Reading a nanobody interface on an Arm DNA-binding domain

The surface this nanobody covers combines an exposed strand, the loop that follows it and one face of a helix. Its middle is largely hydrophobic, with charged side chains around the rim. The target is an Arm DNA-binding domain-containing protein from Gammaproteobacteria.

Target sequence: MNSSQIKALVRAGEDVRKSVGDGLYFRIEQGTASWFVRYTYAGKRKAITLPEGYPNCSLADAKIFLQ

Starting nanobody: QVQLVEYGGGSVQAGGYLRLSCVASGSTDSIDYEGWYRQAPGKERELVASILPGRRPGYADSVKGRFTISRDNAKNTVYLQMNSLKPEDTAVYYCAASLDYGPGDRYWGQGTQVTVSS

This is the structural model for those sequences.
Amino acid sequence: MNSSQIKALVRAGEDVRKSVGDGLYFRIEQGTASWFVRYTYAGKRKAITLPEGYPNCSLADAKIFLQ
Amino acid sequence: QVQLVEYGGGSVQAGGYLRLSCVASGSTDSIDYEGWYRQAPGKERELVASILPGRRPGYADSVKGRFTISRDNAKNTVYLQMNSLKPEDTAVYYCAASLDYGPGDRYWGQGTQVTVSS
């Protein structure tokens, strides 16, 4: 998934949940665009939402977790 | 039910250093993600550094090699060591945390001012 695809999803305005890769997800819910991360730690599956959403947190910013 | 408070901001000359602290209180056992963000006047708030269990710390390109994030679990404190400071690092620095996914899962500190003069 790239920045153009994210812009298209935002323009469409529908609720979505799309994988970006490596446990990073882009979500639109009731017009709010956010990032969440799924991961496993100490044998437990976990997820968190990044404190800053789209567009303030760009795709490049969200990928900082993938480093 | 988490409170975050930043400490350690101040004024320094370019080339100097500061260490920021983010002290968490309340239901701190539920914190999974912690990050430092900054906002310069008239600009959007941006991610600076982040820490997530089981992964390497993440850094914005603009601070790689100069800033280091670390966590002291015994003190419920996350640090940002800022070395080789530049005027463009001038901003309000915010600590933020994410709990397990759900309602009310994100918290922000009030921010601490960092000013770097030439």
């Amino acid at each position: 998934m790239n920045s153009s695809q994210i812009k298209a999803l935002v323009r469409a305005g529908e609720d979505v949940r799309k994988s970006v890769g490596d446990g990073l997800y882009f979500r639109i819910e009731q017009g709010t665009a956010s990032w969440f991360v799924r991961y496993t730690y100490a044998g437990k599956r976990k997820a968190i939402t990044l404190p800053e959403g789209y567009p303030n947190c760009s795709l490049a910013d969200a990928k900082i977790f993938l480093q | 039910q988490v409170q975050l408070v930043e400490y350690g901001g101040g004024s320094v000359q370019a080339g100097g250093y500061l260490r920021l602290s983010c002290v968490a209180s309340g239901s701190t056992d539920s914190i999974d993600y912690e990050g430092w963000y900054r906002q310069a006047p008239g600009k959007e708030r941006e991610l600076v550094a982040s820490i997530l269990p089981g992964r390497r710390p993440g850094y914005a390109d603009s601070v790689k090699g100069r800033f280091t994030i670390s966590r002291d679990n015994a003190k419920n404190t996350v640090y940002l060591q800022m070395n080789s400071l530049k005027p463009e690092d001038t901003a309000v620095y915010y600590c933020a945390a994410s709990l397990d996914y759900g309602p009310g899962d994100r918290y922000w500190g009030q921010g601490t001012q960092v000013t770097v003069s030439s």

Every structure and outcome here is computed by a model, and none is measured. Residues are numbered sequentially along each chain, without an antibody numbering scheme. Each variant is made from, and compared with, the template: the best design so far, initially the starting nanobody.

In the binder's CDR2, S50 rests against target F65, and R55 hydrogen-bonds to the backbone of target D22 and F65. In CDR3, R106 lies across target T49 and P51. What follows from S50→H, R55→P and R106→E together?

Prediction: Binding is far weaker, and the model cannot place the nanobody reliably. Proline cannot donate arginine's hydrogen bonds, which may contribute, but the three effects cannot be separated.

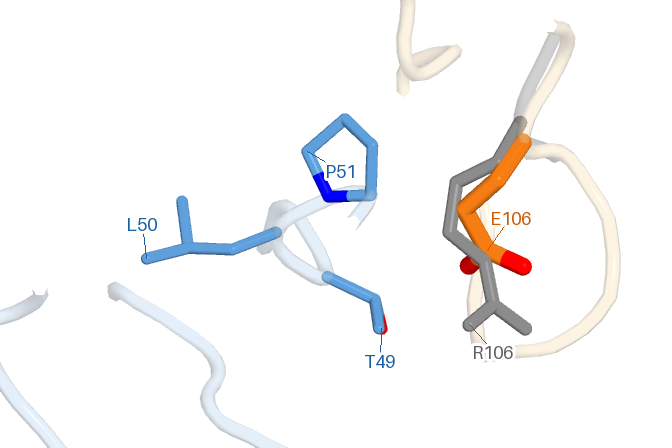
R106→E beside target T49, L50 and P51, with the old side chain gray, the new one orange and target residues blue. Each close-up shows one of several predicted models, with close polar atoms joined by dashes; a bond that most other predictions lack is treated as absent in the text.

Binder L52 in CDR2 contacts target Y39, nearby G54 grazes target Y41, and L99 in CDR3 brushes target A47 and I48. How do L52→V, G54→K and L99→F fare?

Prediction: This variant is much less likely to bind, by the model. No dependable complex emerges, so there are no new contacts to show which mutation is responsible.

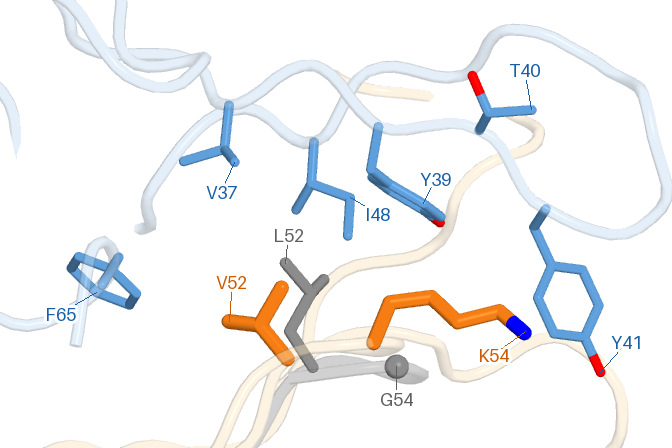
L52→V and G54→K near target Y39, Y41, I48 and F65.

Suppose only the binder arginine over target T49 and P51 changes. What does R106→Y do?

Prediction: Modelled binding is weaker. Tyrosine keeps both neighbors, and binder D32 and D100 gain contact with target K46, D100 through a salt bridge. However, D32 leaves target I48, and binder Y101 loses its hydrogen bond to target R27 and its packing against A47. The rigid ring may seat the loops less favorably than a flexible arginine.

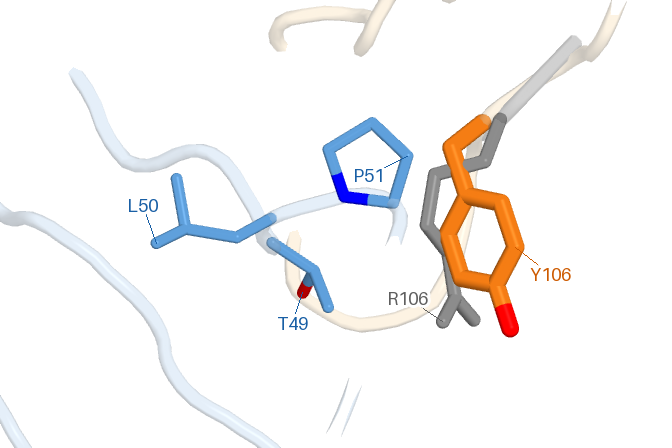
R106→Y against target T49, L50 and P51.

Binder P53 in CDR2 leans on target Y41. In CDR3, A97 just reaches target P51, and D100 skims target A47 and I48. What should we expect of P53→H, A97→I and D100→W?

Prediction: The combination is predicted to be beneficial, and it becomes the template. H53 keeps the packing against Y41 and adds a hydrogen bond to it, W100 lies against target K46, and I97 still only grazes P51. Binder Y37, L47 and R106 pick up target E52, D61 and L50, respectively, while binder D32, S50 and R55 lose target I48, F65 and D22. The new ring contacts plausibly help, though no single mutation can be credited.

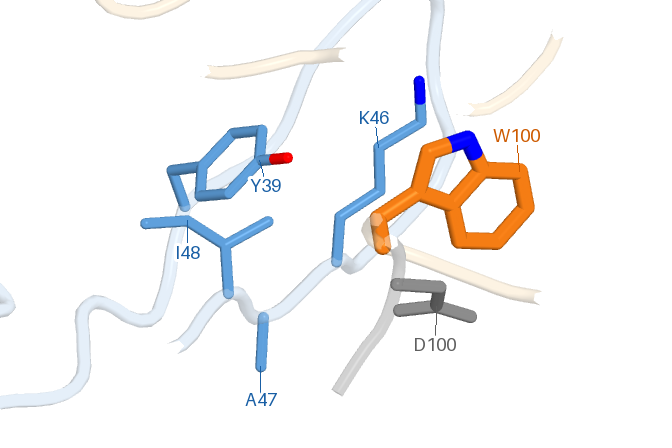
D100→W near target Y39, K46, A47 and I48.

Binder R106 now spans target T49, L50 and P51. What happens with R106→T?

Prediction: The model expects weaker binding. Threonine contacts only P51, which suggests that arginine's long side chain is useful for covering this stretch.

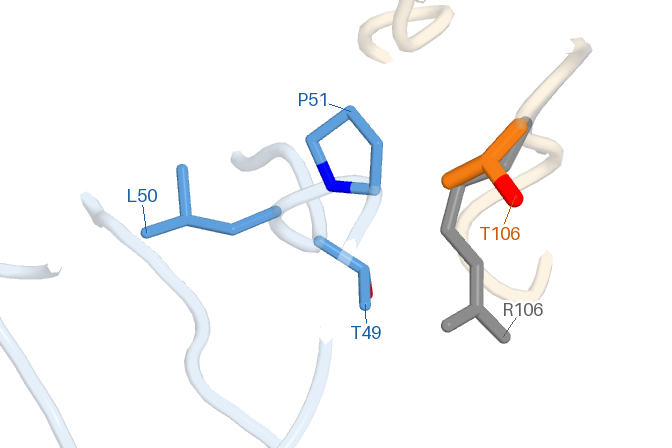
R106→T beside target T49, L50 and P51.

Binder W100 rests on target K46. How does W100→L, a smaller hydrophobic residue, compare?

Prediction: Leucine is predicted to be deleterious. It still meets K46, and binder Y101 gains hydrogen bonds to target R27 and A47, but binder R106 loses target L50. Leucine may cover the lysine less well while offering nothing to its charge, though the contacts leave this uncertain.

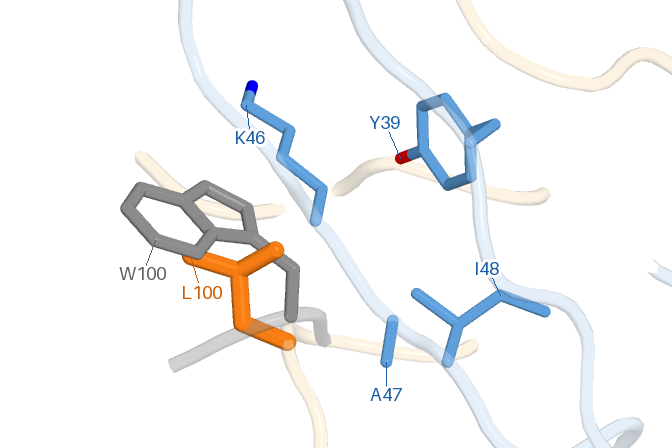
W100→L near target K46, A47 and I48.

Return to binder R106, still across target T49, L50 and P51. What about the small, polar side chain of R106→S?

Prediction: By the model, the variant is less likely to bind. Serine retains only P51, and binder Y37 parts from target E52. As with threonine, lost reach is the likely cost.

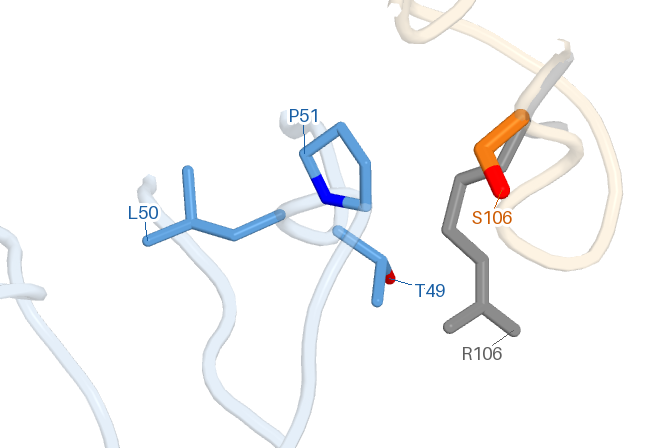
R106→S alongside target T49, L50 and P51.

In this template, binder L52 touches target Y39 and F65, G54 lies just within reach of target Y41, and G104 in CDR3 has no lasting target contact. Where do L52→F, G54→L and G104→Q take us?

Prediction: Computed binding is much weaker, with no trustworthy arrangement of the two chains. All three mutations add bulk, and two remove a flexible glycine, so crowding or loop strain is possible.

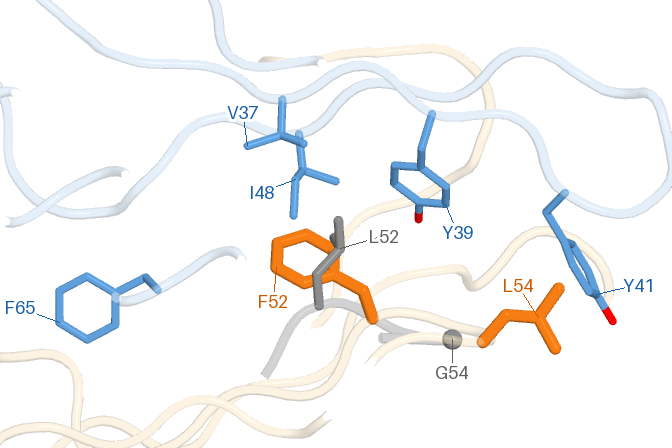
L52→F and G54→L among target V37, Y39, Y41, I48 and F65.

Consider again the binder tryptophan lying on target K46. What is the effect of W100→E?

Prediction: Modelled binding is stronger, and E100 joins H53 and I97 in the template. Glutamate makes only glancing contact with target R45, K46, A47 and I48. Binder D32 regains I48, and binder Y101 gains a hydrogen bond to target R27 and a backbone pairing with A47. Meanwhile H53 loses its hydrogen bond to target Y41, and R106 loses target L50. A negative charge probably suits the neighborhood of R45 and K46 better than tryptophan or leucine does, although E100 forms no steady salt bridge.

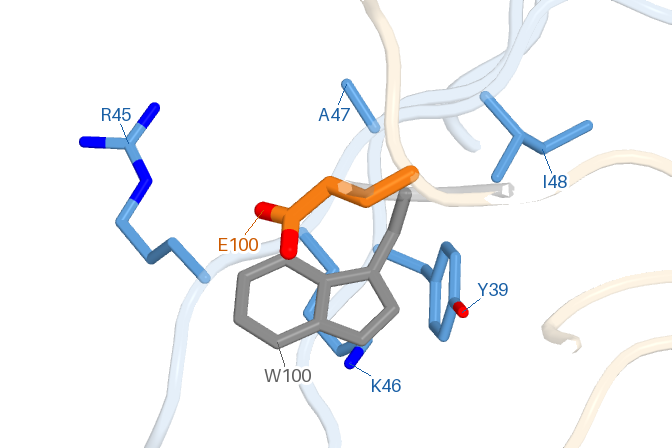
W100→E near target R45, K46, A47 and I48.

Binder Y33, in CDR1, sits against target I48, L50 and P51 in the hydrophobic middle. What does Y33→L bring?

Prediction: The mutation is predicted to be strongly deleterious. Leucine keeps I48 and P51 but trades L50 for F65. Nearby contacts rearrange, with framework Y37 and L47 losing target E52 and D61. Hydrophobicity alone seems insufficient here, and the broad ring may supply the shape this patch needs.

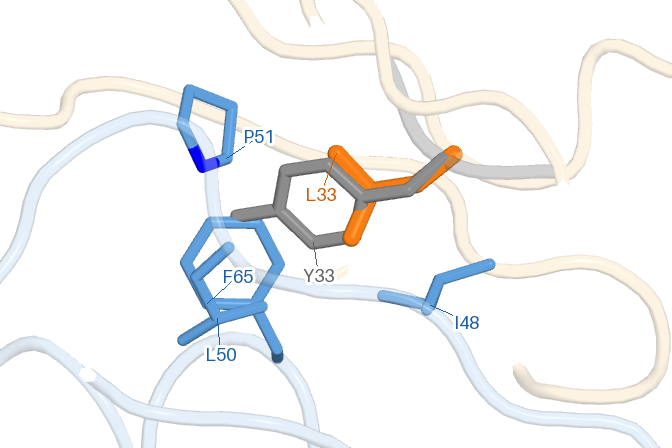
Y33→L among target I48, L50, P51 and F65.

Binder L52 bridges target Y39 on a strand and F65 on the helix. What does L52→F do by itself?

Prediction: The nanobody becomes far less likely to bind, by the model. Phenylalanine contacts target V37, Y39 and I48 but gives up F65, while binder H53 recovers its hydrogen bond to target Y41. The ring may fit poorly between strand and helix, so new contacts need not mean a better fit.

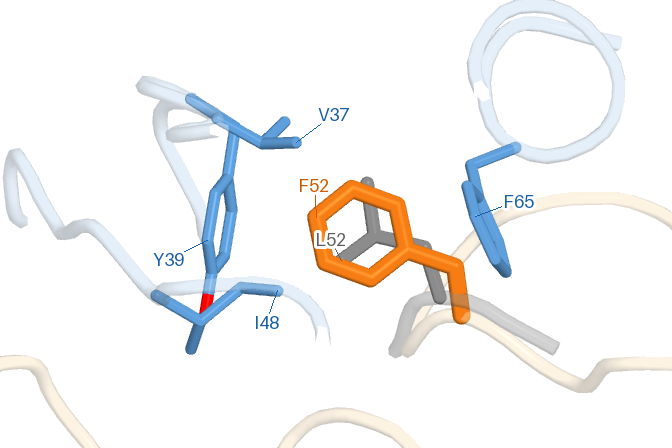
L52→F amid target V37, Y39, I48 and F65.

Binder G54 brushes target Y41, P103 in CDR3 has no regular partner on the target, and R106 covers target T49 and P51. How do G54→L, P103→R and R106→T behave together?

Prediction: Expected binding is far weaker, and the model settles on no reliable complex. R106→T is unfavorable alone in the previous template, and replacing a glycine and a proline may also disturb the loops.

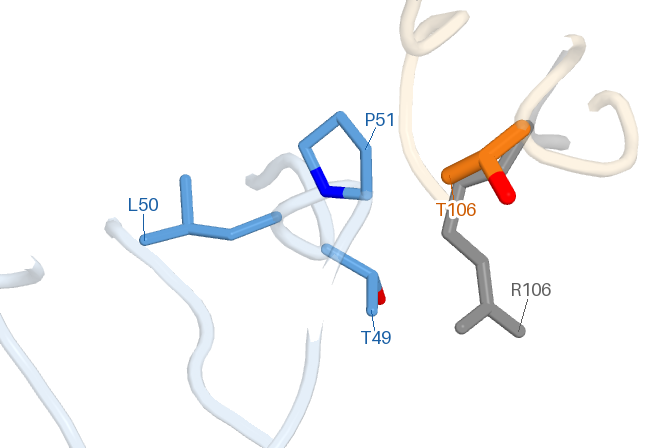
R106→T next to target T49, L50 and P51.

Within CDR3, A96 meets target P51, S98 lies against target I48 and hydrogen-bonds to the T49 backbone, and D105 grazes T49. What comes of A96→D, S98→G and D105→E?

Prediction: The set is predicted to be highly deleterious. D96 hardly reaches P51, and neither G98 nor E105 holds a target contact. The nanobody shifts, with binder D32 losing target Y39 and Y33 losing target I48. Placing a charge beside the proline and removing the serine hydroxyl could both contribute.

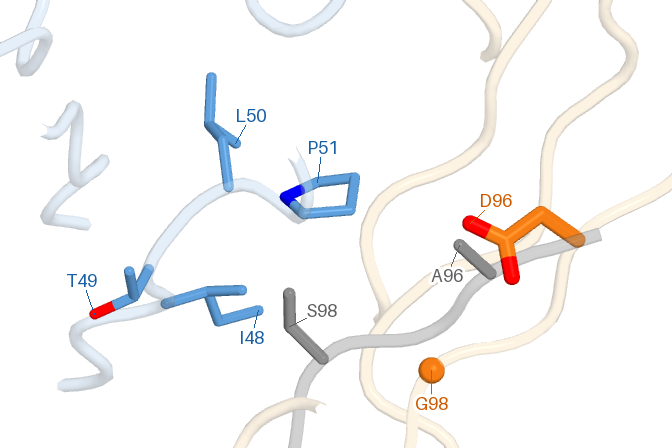
S98→G and A96→D along target I48, T49, L50 and P51.

Take binder S98 alone, with its contact to target I48 and its bond to the T49 backbone. What does S98→V do?

Prediction: Binding is much weaker in the model. Valine touches I48 and P51 but has no hydroxyl for the hydrogen bond. Binder Y101 also loses target R27 and A47, and new contacts from binder H53, E100 and R106 do not compensate. Serine probably helps align CDR3 along the target strand.

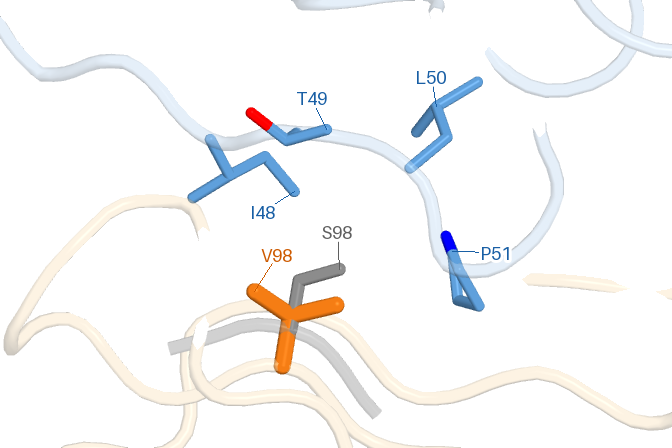
S98→V beside target I48, T49, L50 and P51.

Binder G54 makes only faint contact with target Y41. What happens when it acquires a side chain through G54→I?

Prediction: The model finds binding far less likely. Isoleucine settles against Y41 and other contacts hold, so the contacts do not explain the result. CDR2 may need a backbone shape that glycine adopts more easily.

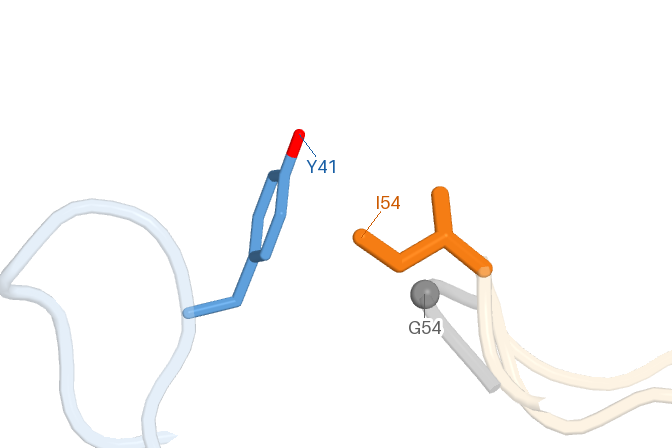
G54→I next to target Y41.

Binder E34 follows Y33 in CDR1 and has no persistent target contact. What would you expect from E34→T?

Prediction: The mutation is predicted to be about neutral, and the template keeps E34. Threonine also stays clear of the target, which may explain the tolerance. Binder H53 regains its hydrogen bond to target Y41 without evident benefit.

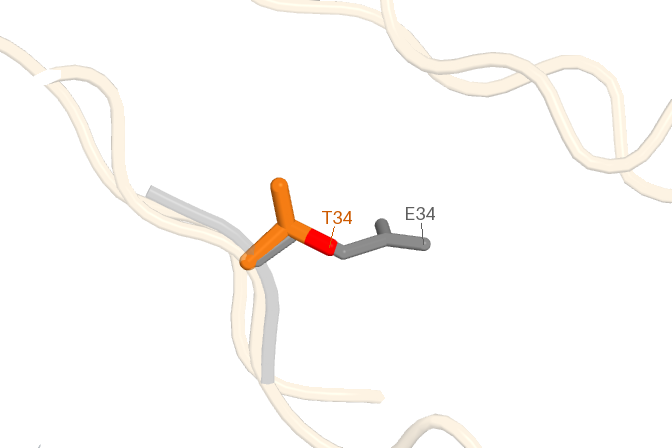
E34→T, with no target residue close enough to be drawn.

Back at the binder tyrosine that covers target I48, L50 and P51, how does Y33→V fare?

Prediction: Computed binding is far weaker, and the nanobody has no reliable placement. Together with the leucine result, this suggests that a smaller aliphatic group cannot stand in for the ring.

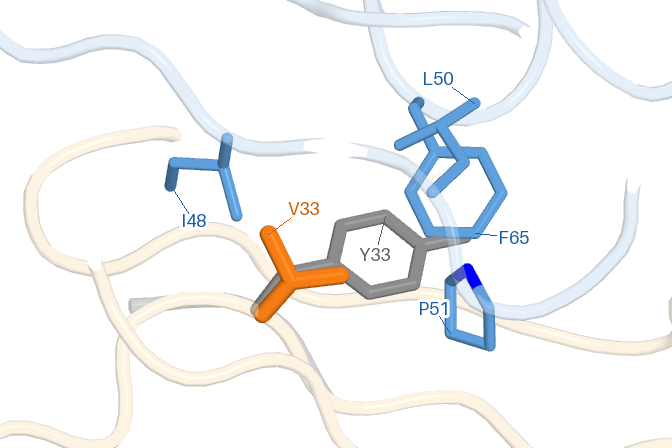
Y33→V near target I48, L50, P51 and F65.

Binder G58, in CDR2, lightly touches target I64 on the helix and Q67 beyond it. What does G58→M do?

Prediction: Methionine is predicted to be severely deleterious. The model offers no dependable complex to inspect, but there may be too little room beside the helix for a long side chain.

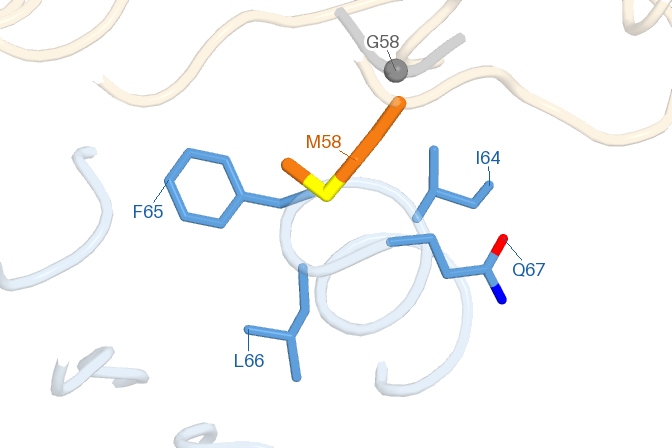
G58→M near target I64, F65, L66 and Q67.

The best design overall carries P53→H, A97→I and D100→E, the last reached by way of tryptophan. Its predicted binding is far stronger than that of the starting nanobody, and the model is confident in its interface.

Final nanobody: QVQLVEYGGGSVQAGGYLRLSCVASGSTDSIDYEGWYRQAPGKERELVASILHGRRPGYADSVKGRFTISRDNAKNTVYLQMNSLKPEDTAVYYCAISLEYGPGDRYWGQGTQVTVSS

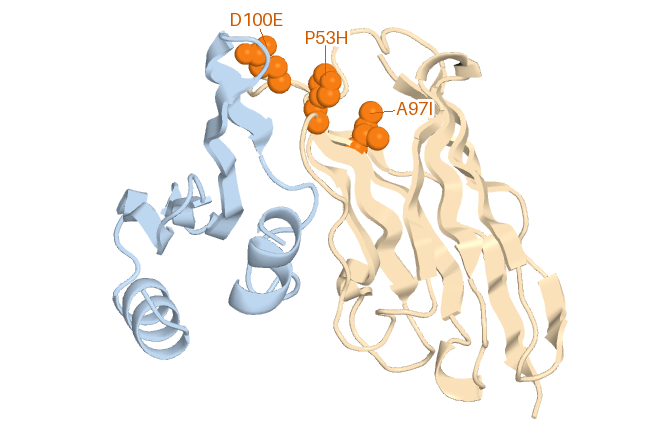
The final complex, with the target pale blue, the binder pale orange and side chains that differ from the start as orange spheres.

What, then, does this target want from a binder? The predictions favor a closely fitted hydrophobic center, with tyrosine at binder position 33 over target I48, L50 and P51, and leucine at 52 between target Y39 and F65. Along the strand, they favor a small hydrogen-bonding serine at 98 and a long arginine at 106. At 100, near target R45 and K46, they prefer glutamate to a hydrophobic side chain. H53 and I97 belong to the favored design, though their separate contributions are unknown.

The modelled interface also rests on binder residues that no variant tests. D32 bonds to target Y39 and K46, Y101 to target R27 and A47, and Y59 to target Q67. In the framework, Y37 and W108 cover target P51 and E52, binder R45 forms a salt bridge with E52, and L47 meets the helix.

The predictions argue against smaller aliphatic residues at binder position 33, phenylalanine at 52, valine at 98, and short or aromatic replacements at 106. They also favor keeping bulky side chains out of positions 54 and 58, however little those glycines touch the target.